# Fitting a nanobody to the helical face of DctD

The surface this nanobody covers is a patch of neighboring helices and loops, hydrophobic in the middle and charged around the rim. It belongs to DctD, a C4-dicarboxylate transport transcriptional regulatory protein from Burkholderiaceae.

Target sequence: MDDKRELIVIVEDDSGLRRAVERLLRLSGFRTRSFHSAEDSNVFEFASEARCLVIDVQLPGISGPAFYGTLHLPRPPAVFMTAYDGVRMRRAIENAGAHTVLTKPFLGDALIKEILKATGSPH

Starting nanobody: QVQLVESGGGLVQAGGSLRLSCAASGFTLSDAQMGWYRQAPGKQRELVAAITLLGLAKYGDSVKGRFTISRGNAKNTVYLQMNSLSVEDTAVYYCARLIYIIRSGRLSIKPEYWGQGTQVTVSS

The two are predicted to dock like this:
């Protein structure tokens, strides 16, 4: 299936970063829905429909890895964003079942590449 | 090592057409966002067209409807089809690999690598 207008769900509490990521992904050809918290009442419904999740590790309330760990299988792949890249943080991401993390600041191209890799999408 | 090599420029009569090519090496074209820029004598370099990873194209106002950017991923090449050329299109045309930067909550788009350029001259 060659549909490249896939939905990406973004969970990021910083409004500037959230908008910049959303703009990048829309310019790149994705559809987006974004949330400032993993505790938003609609996040689970959109997450279940998403092709990929982009989740900040540090969120108000439930953390990004903890949120991802609560999703029912099968679940979309996730790319995590974090300000801190330590052993404990990487372990939490791995324990939640995700393997991709980007350390802030990051290049927009790196985010797009990780999404495409996680989804296995040919062009 | 990233390299971009433009070709297909030359002299053309007003109203005519040219197709520019940009052969890319040192990276996979499908992994990059690409653009065509031009610089007319005495003017600043300006964006003409850009194409995203997923194939969405964007154009400068002065060329919209006349120019078409496309890519052949199998040939690792980006194309610019230029139709209905006028003397105002006379310029050196450059291929560029674009990079998206997110910093301080802002998105910026900048050329990362440039080709050497190919001259397009439109005569009346």
């Amino acid at each position: 299936m060659d549909d490249k207008r896939e939905l990406i769900v973004i969970v990021e509490d910083d409004s500037g970063l959230r908008r910049a990521v959303e703009r990048l992904l829309r310019l790149s050809g994705f559809r987006t829905r974004s949330f400032h918290s993993a505790e938003d009442s609609n996040v689970f419904e959109f997450a279940s429909e998403a092709r990929c999740l982009v989740i900040d590790v540090q969120l108000p309330g439930i953390s990004g890895p903890a949120f991802y760990g609560t999703l029912h299988l099968p679940r979309p792949p996730a790319v995590f964003m974090t300000a801190y890249d330590g052993v404990r943080m990487r372990r939490a991401i791995e324990n939640a079942g995700a393997h991709t993390v980007l350390t802030k600041p990051f290049l927009g191209d790196a985010l797009i590449k990780e999404i495409l890799k996680a989804t296995g999408s040919p062009h | 090592q990233v390299q971009l090599v433009e070709s297909g420029g030359g002299l053309v009569q007003a109203g005519g057409s040219l197709r520019l090519s940009c052969a890319a090496s040192g990276f996979t074209l499908s992994d990059a966002q690409m653009g065509w820029y031009r610089q007319a004598p005495g003017k600043q370099r300006e964006l003409v067209a850009a194409i995203t990873l997923l194939g969405l194209a964007k154009y400068g106002d002065s060329v919209k409807g006349r120019f078409t950017i496309s890519r052949g991923n199998a040939k690792n090449t980006v194309y610019l089809q230029m139709n209905s050329l006028s003397v105002e299109d006379t310029a050196v045309y450059y291929c560029a690999r674009l990079i998206y930067i997110i910093r301080s909550g802002r998105l910026s788009i900048k050329p990362e690598y440039w080709g050497q350029g190919t001259q397009v001259t439109v005569s009346s």

Residues are numbered sequentially along each chain, without an antibody scheme. The binder's CDR2 loop lies against target S28, G29, F30 and I112, while CDR3 spans the helix around target L24 and the stretch from target L107 to D109.

All structures and binding effects here are predictions, not experimental findings. A script picks the mutations, and each variant is built on and compared with the template, the best design so far. Mutated residues always belong to the binder.

## Y100W/L107V

In CDR3, Y100 rests on target L24 and makes backbone hydrogen bonds to G108 and D109. Binder L107 touches target R23 and L24. Is Y100W/L107V a help, a hindrance or neither?

Result: Neither, really. Predicted binding is about the same, and the template stays.

W100 keeps the hydrogen bonds and adds packing against target L27, G108 and D109, while V107 reaches A20. Binder I102 loses target A20 and V21, however, so gains and losses may cancel.

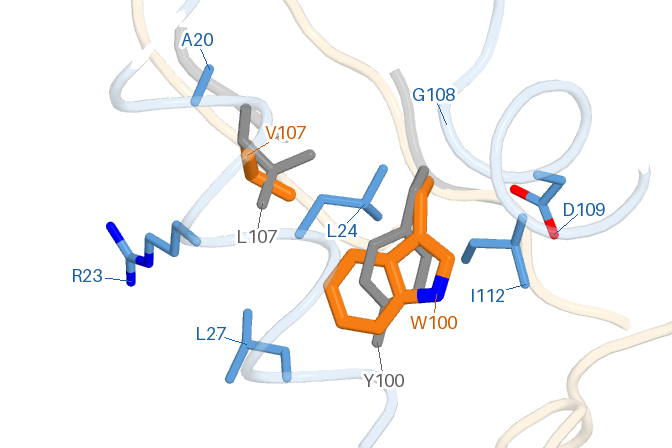
Y100W/L107V, with old side chains in gray, new ones in orange, and target residues including R23, L24 and D109 in blue. Throughout, dashed lines are the polar contacts of just the one model drawn; the description keeps to bonds found in a majority of the models.

## A32Y/L54I

A32 in CDR1 has no lasting contact with the target, and L54 in CDR2 covers target S28, G29 and F30. Does A32Y/L54I sacrifice binding strength?

Result: No, predicted strength is preserved. The template is unchanged.

Y32 finds no steady partner either. I54 trades target F30 for L116, plausibly an even exchange of hydrophobic surface.

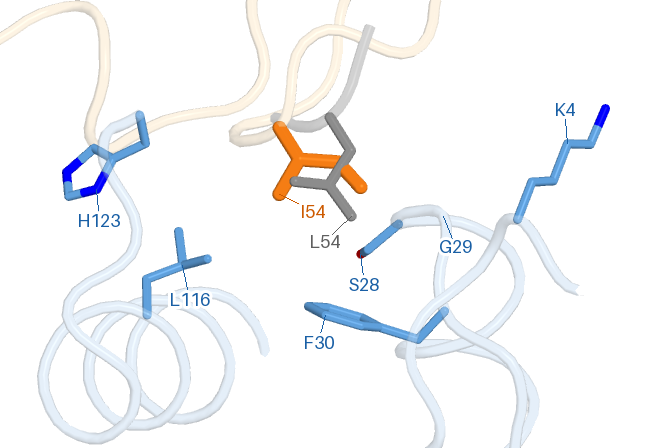
L54I beside target S28, G29, F30 and L116.

## L53I/Y100G

L53 in CDR2 leans on target I112, and Y100 lies over target L24. Does L53I/Y100G bind more tightly or more loosely than the template?

Result: More loosely, by prediction, so it is dropped.

No reliable binding pose emerges. Glycine removes the side chain covering L24 and may loosen the hydrogen-bonded backbone, though L53I could share the blame.

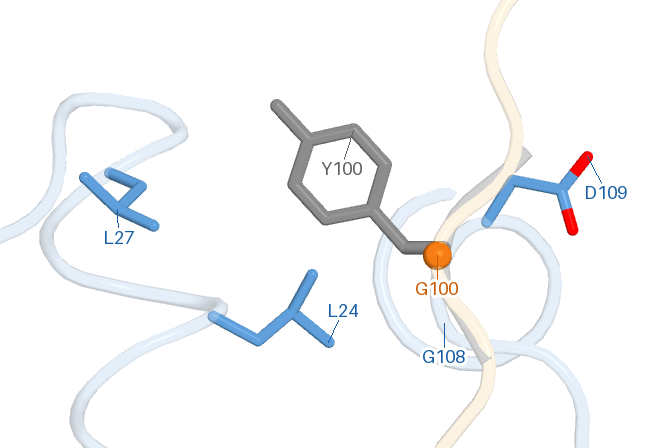
Y100G near target L24, L27, G108 and D109.

## I102L

I102 in CDR3 nestles against target A20, V21 and L24. What is the verdict on I102L: help, hindrance or neither?

Result: A hindrance to predicted binding. The template stands.

The nanobody cannot be placed with confidence, so there are no contacts to explain the loss. Both residues are hydrophobic and equal in size, which suggests that branching matters in this version of the loop.

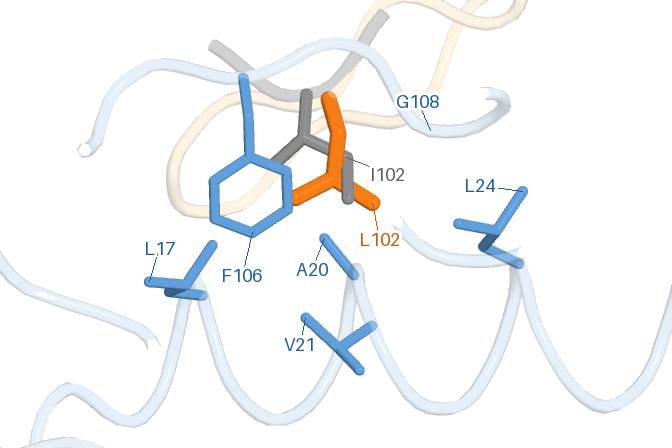
I102L among target A20, V21, L24 and F106.

## G105Y

G105 in CDR3 only grazes target G16, L17 and A20. Does G105Y cost binding strength?

Result: Yes, predicted strength falls sharply, and the variant is discarded.

Its pose is uncertain. A tyrosine ring may not fit where the loop passes the helix, or the turn may need glycine's flexibility.

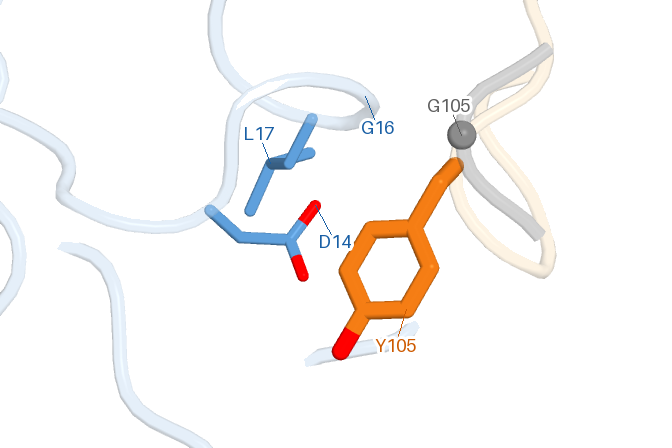
G105Y beside target D14, G16 and L17.

## I102L/L107V

Binder I102 touches target A20, V21 and L24, and binder L107 touches target R23 and the same L24. Is binding tighter or looser with I102L/L107V?

Result: Tighter, the model predicts. This becomes the template.

L102 holds target A20 and L24, gives up V21, and reaches F106 and G108. V107 adds target L27, and binder G105 gains a backbone-to-backbone hydrogen bond with target G16. Since I102L alone fares worse, the smaller valine may give leucine room to settle.

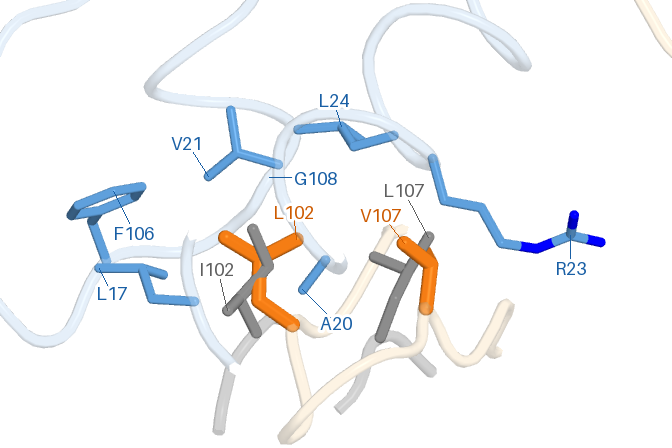
I102L/L107V against target A20, R23, L24, F106 and G108.

## Y100R

Y100 now covers target L24 and L27, with its backbone still bonded to G108 and D109. Does Y100R help, hinder or do neither?

Result: It greatly hinders predicted binding and is rejected.

The model finds no dependable pose. Arginine probably brings a charge onto a hydrophobic patch that cannot make up for the water it sheds.

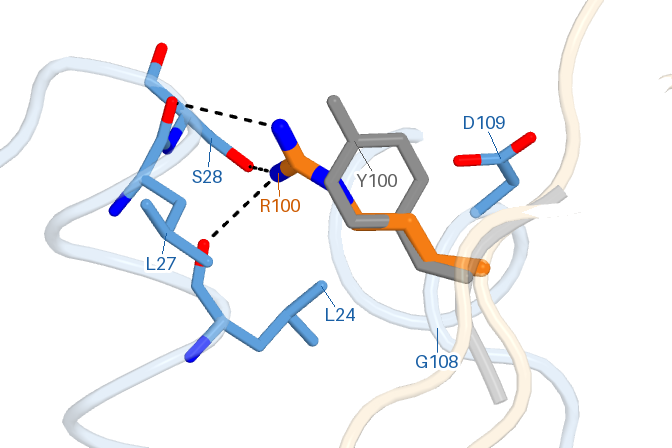
Y100R near target L24, L27, S28 and D109.

## Y100L

The same tyrosine, lying on target L24 and L27, now becomes leucine. Does Y100L sacrifice binding strength?

Result: No, predicted strength improves. Y100L joins the template.

L100 keeps the backbone hydrogen bonds and fits against target L24, G108 and D109, leaving L27 behind. Elsewhere, binder D31 gains packing against target K113. A compact hydrophobic side chain seems to suit this spot better than a broad ring.

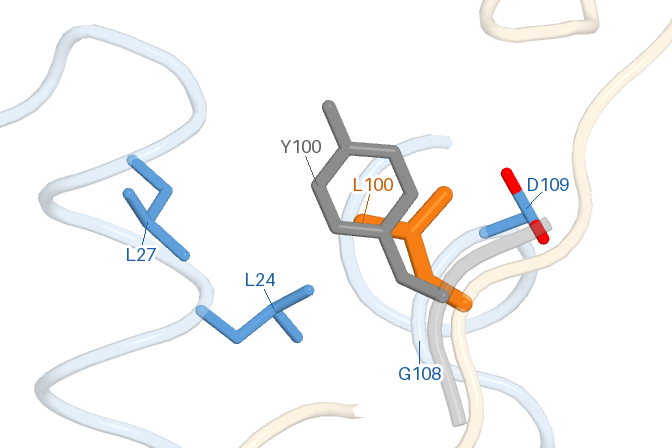
Y100L with target L24, L27, G108 and D109.

## D31Y

D31 in CDR1 lies against target K113 and forms a salt bridge with it. Does D31Y bind more tightly or more loosely than the template?

Result: Far more loosely, by prediction. D31 stays.

Y31 touches target K113, L116, K117 and H123, and hydrogen-bonds to H123. That wider reach apparently cannot replace the pairing of opposite charges.

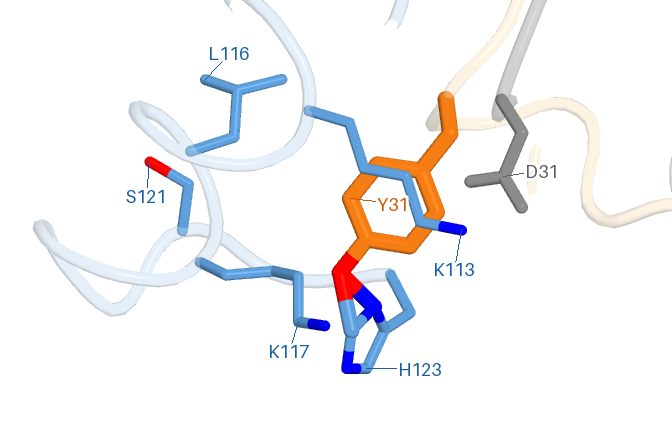
D31Y beside target K113, L116, K117 and H123.

## V107Y

V107 sits against target R23 and L24. Is V107Y a help, a hindrance or neither?

Result: A large hindrance in the model, so valine remains.

No convincing pose is found. Leucine and valine are both accommodated here, so tyrosine is probably too bulky for the space between loop and helix.

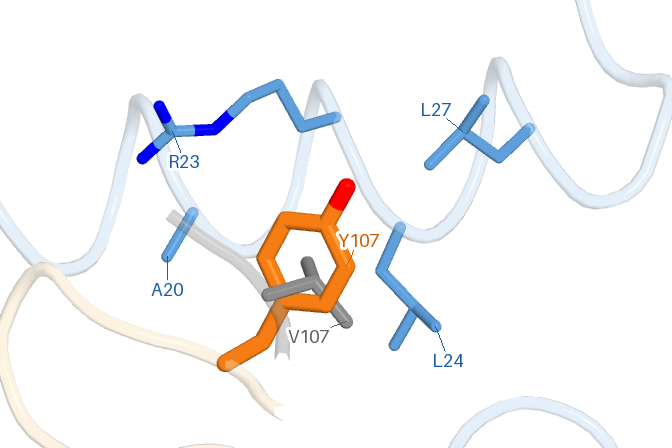
V107Y near target A20, R23, L24 and L27.

## S104R/R106D

In CDR3, S104 just brushes target G16, and R106 hardly reaches target A20. Does S104R/R106D give up binding strength?

Result: No, computed strength improves. Both mutations enter the template.

R104 forms a salt bridge with target D14 and rests on G16, while D106 pairs with target R23. The loop's charges now complement the target's, which likely explains the gain, although this variant cannot divide the credit.

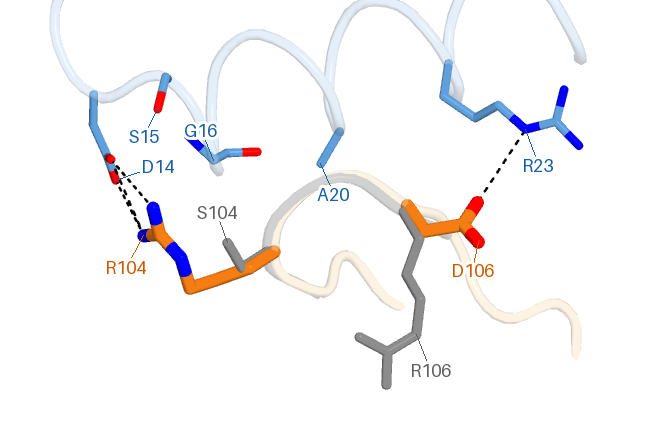
S104R/R106D facing target D14, G16 and R23.

## R104S/V107A

R104 pairs with target D14 and touches G16, and V107 contacts target R23 and L24. Does R104S/V107A tighten or loosen binding?

Result: It loosens predicted binding a great deal and is set aside.

S104 loses the salt bridge and only skims G16. A107 keeps valine's partners but offers them less surface. Either change, or both, could be responsible.

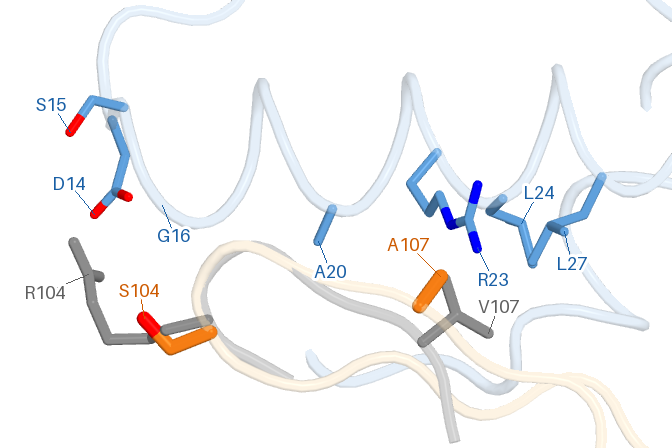
R104S/V107A with target D14, G16, R23 and L24.

## S30N/G105Q

S30 in CDR1 touches target H123 and makes a backbone hydrogen bond to it. The backbone of G105 bonds to that of target G16. What is the verdict on S30N/G105Q?

Result: A hindrance to predicted binding. Neither mutation is kept.

Q105 retains its bond and packs against target G16 and R19. N30 still touches H123, but both it and binder framework residue N73 lose their hydrogen bonds there. The cost may come from those bonds or from replacing the glycine.

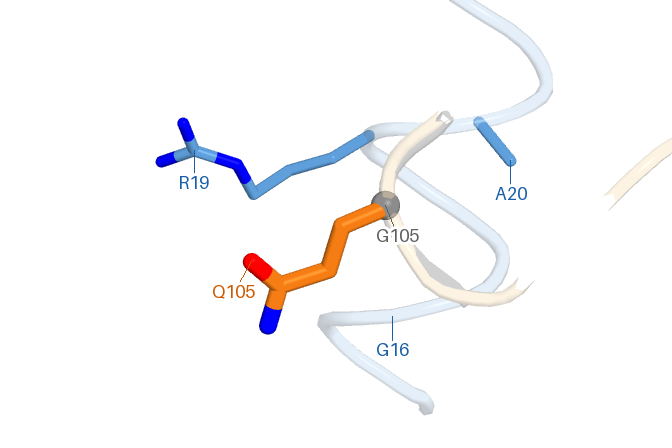
G105Q beside target G16, R19 and A20.

## I101R/D106G

I101 in CDR3 makes only glancing contact with target L107, and D106 pairs with target R23. Does I101R/D106G sacrifice binding strength?

Result: No, modelled strength is preserved. The template stays as it is.

G106 loses the salt bridge, while binder R101 and I99 settle against target L107. The new packing may offset the loss, or that bridge may contribute little.

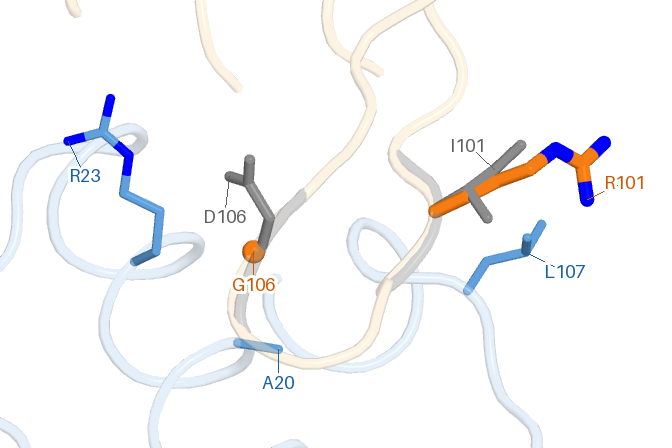
I101R/D106G near target A20, R23 and L107.

## R103M

R103 in CDR3 scarcely meets target G16 and A20. Does R103M bind more tightly or more loosely than the template?

Result: Neither. It is predicted to bind about as well and is not adopted.

M103 is just as peripheral, which probably explains why removing the charge matters so little.

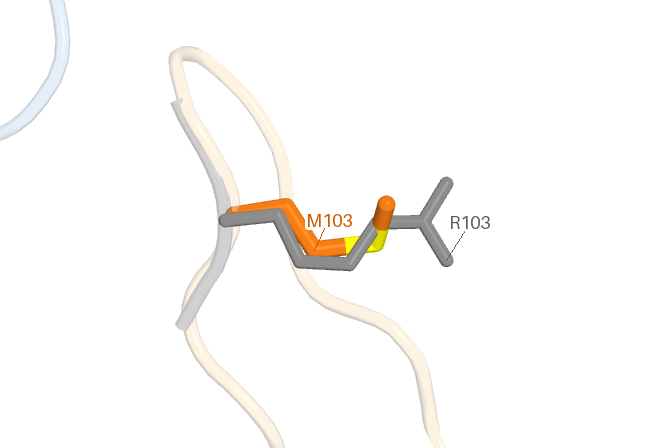
R103M, with no target residue near enough to be drawn.

## L98F/I99L

L98 and I99 in CDR3 each lightly brush target D109. Does L98F/I99L help, hinder or do neither?

Result: It hinders predicted binding, and the template holds.

F98 remains marginal, L99 reaches target L107, and binder Q33 gains a hydrogen bond to target D109. Meanwhile, binder K58 and N73 lose hydrogen bonds to the backbones of target L27 and H123. These mixed changes give no clear explanation.

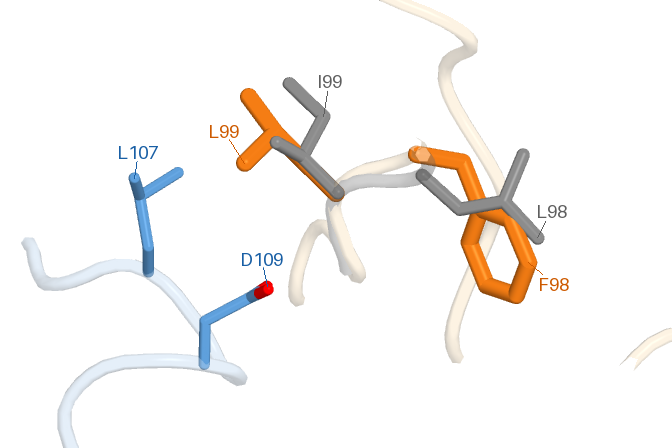
L98F/I99L beside target L107 and D109.

## L53M

L53 now lies against target I112 and L116. Does L53M cost binding strength?

Result: No, predicted strength improves. The variant becomes the template.

M53 keeps target I112 and exchanges L116 for K113. Its flexible, unbranched side chain may fit better along the hydrocarbon stem of that lysine.

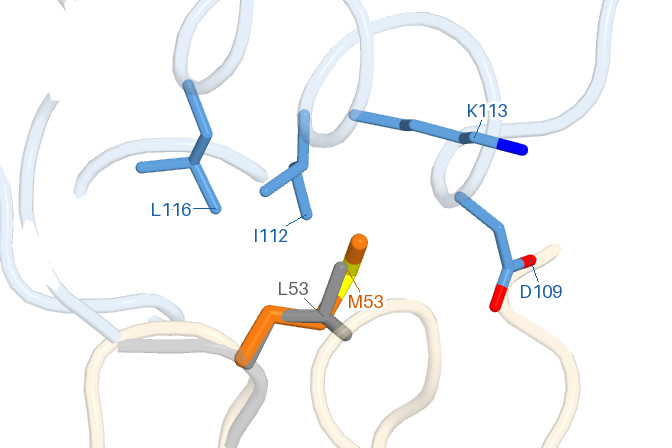
L53M against target I112, K113 and L116.

## What this target wants from a binder

The best design carries L53M/Y100L/I102L/S104R/R106D/L107V. It is predicted to bind far better than the start, with a confidently modelled interface.

Final nanobody: QVQLVESGGGLVQAGGSLRLSCAASGFTLSDAQMGWYRQAPGKQRELVAAITMLGLAKYGDSVKGRFTISRGNAKNTVYLQMNSLSVEDTAVYYCARLILILRRGDVSIKPEYWGQGTQVTVSS

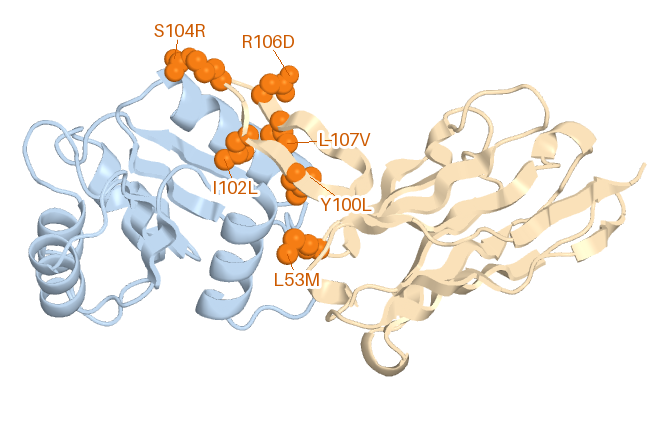
The whole final complex, with the target in pale blue, the binder in pale orange, and side chains that differ from the start as orange spheres.

At the center, the predictions favor medium-sized aliphatic side chains around target L24: leucine at binder positions 100 and 102 and valine at 107. The last two are best treated as a pair, since I102L helps only alongside L107V. In CDR2, M53 and L54 extend the hydrophobic cover to target I112, F30 and L116. Backbone hydrogen bonds tie binder L100 to target G108 and D109, and binder G105 to target G16.

At the rim, the predictions favor complementary charges, with binder D31 facing target K113 and binder R104 facing target D14. Binder D106 pairs with target R23, though it appears dispensable when I101R accompanies its loss. Binder positions 32 and 103 lie off the main interface and seem tolerant.

The changes that the predictions disfavor most clearly are arginine at binder position 100, a bulky ring at 105 or 107, and trading the salt bridge at 31 for broader contact. On this surface, matching shape and charge appears to count for more than touching extra residues.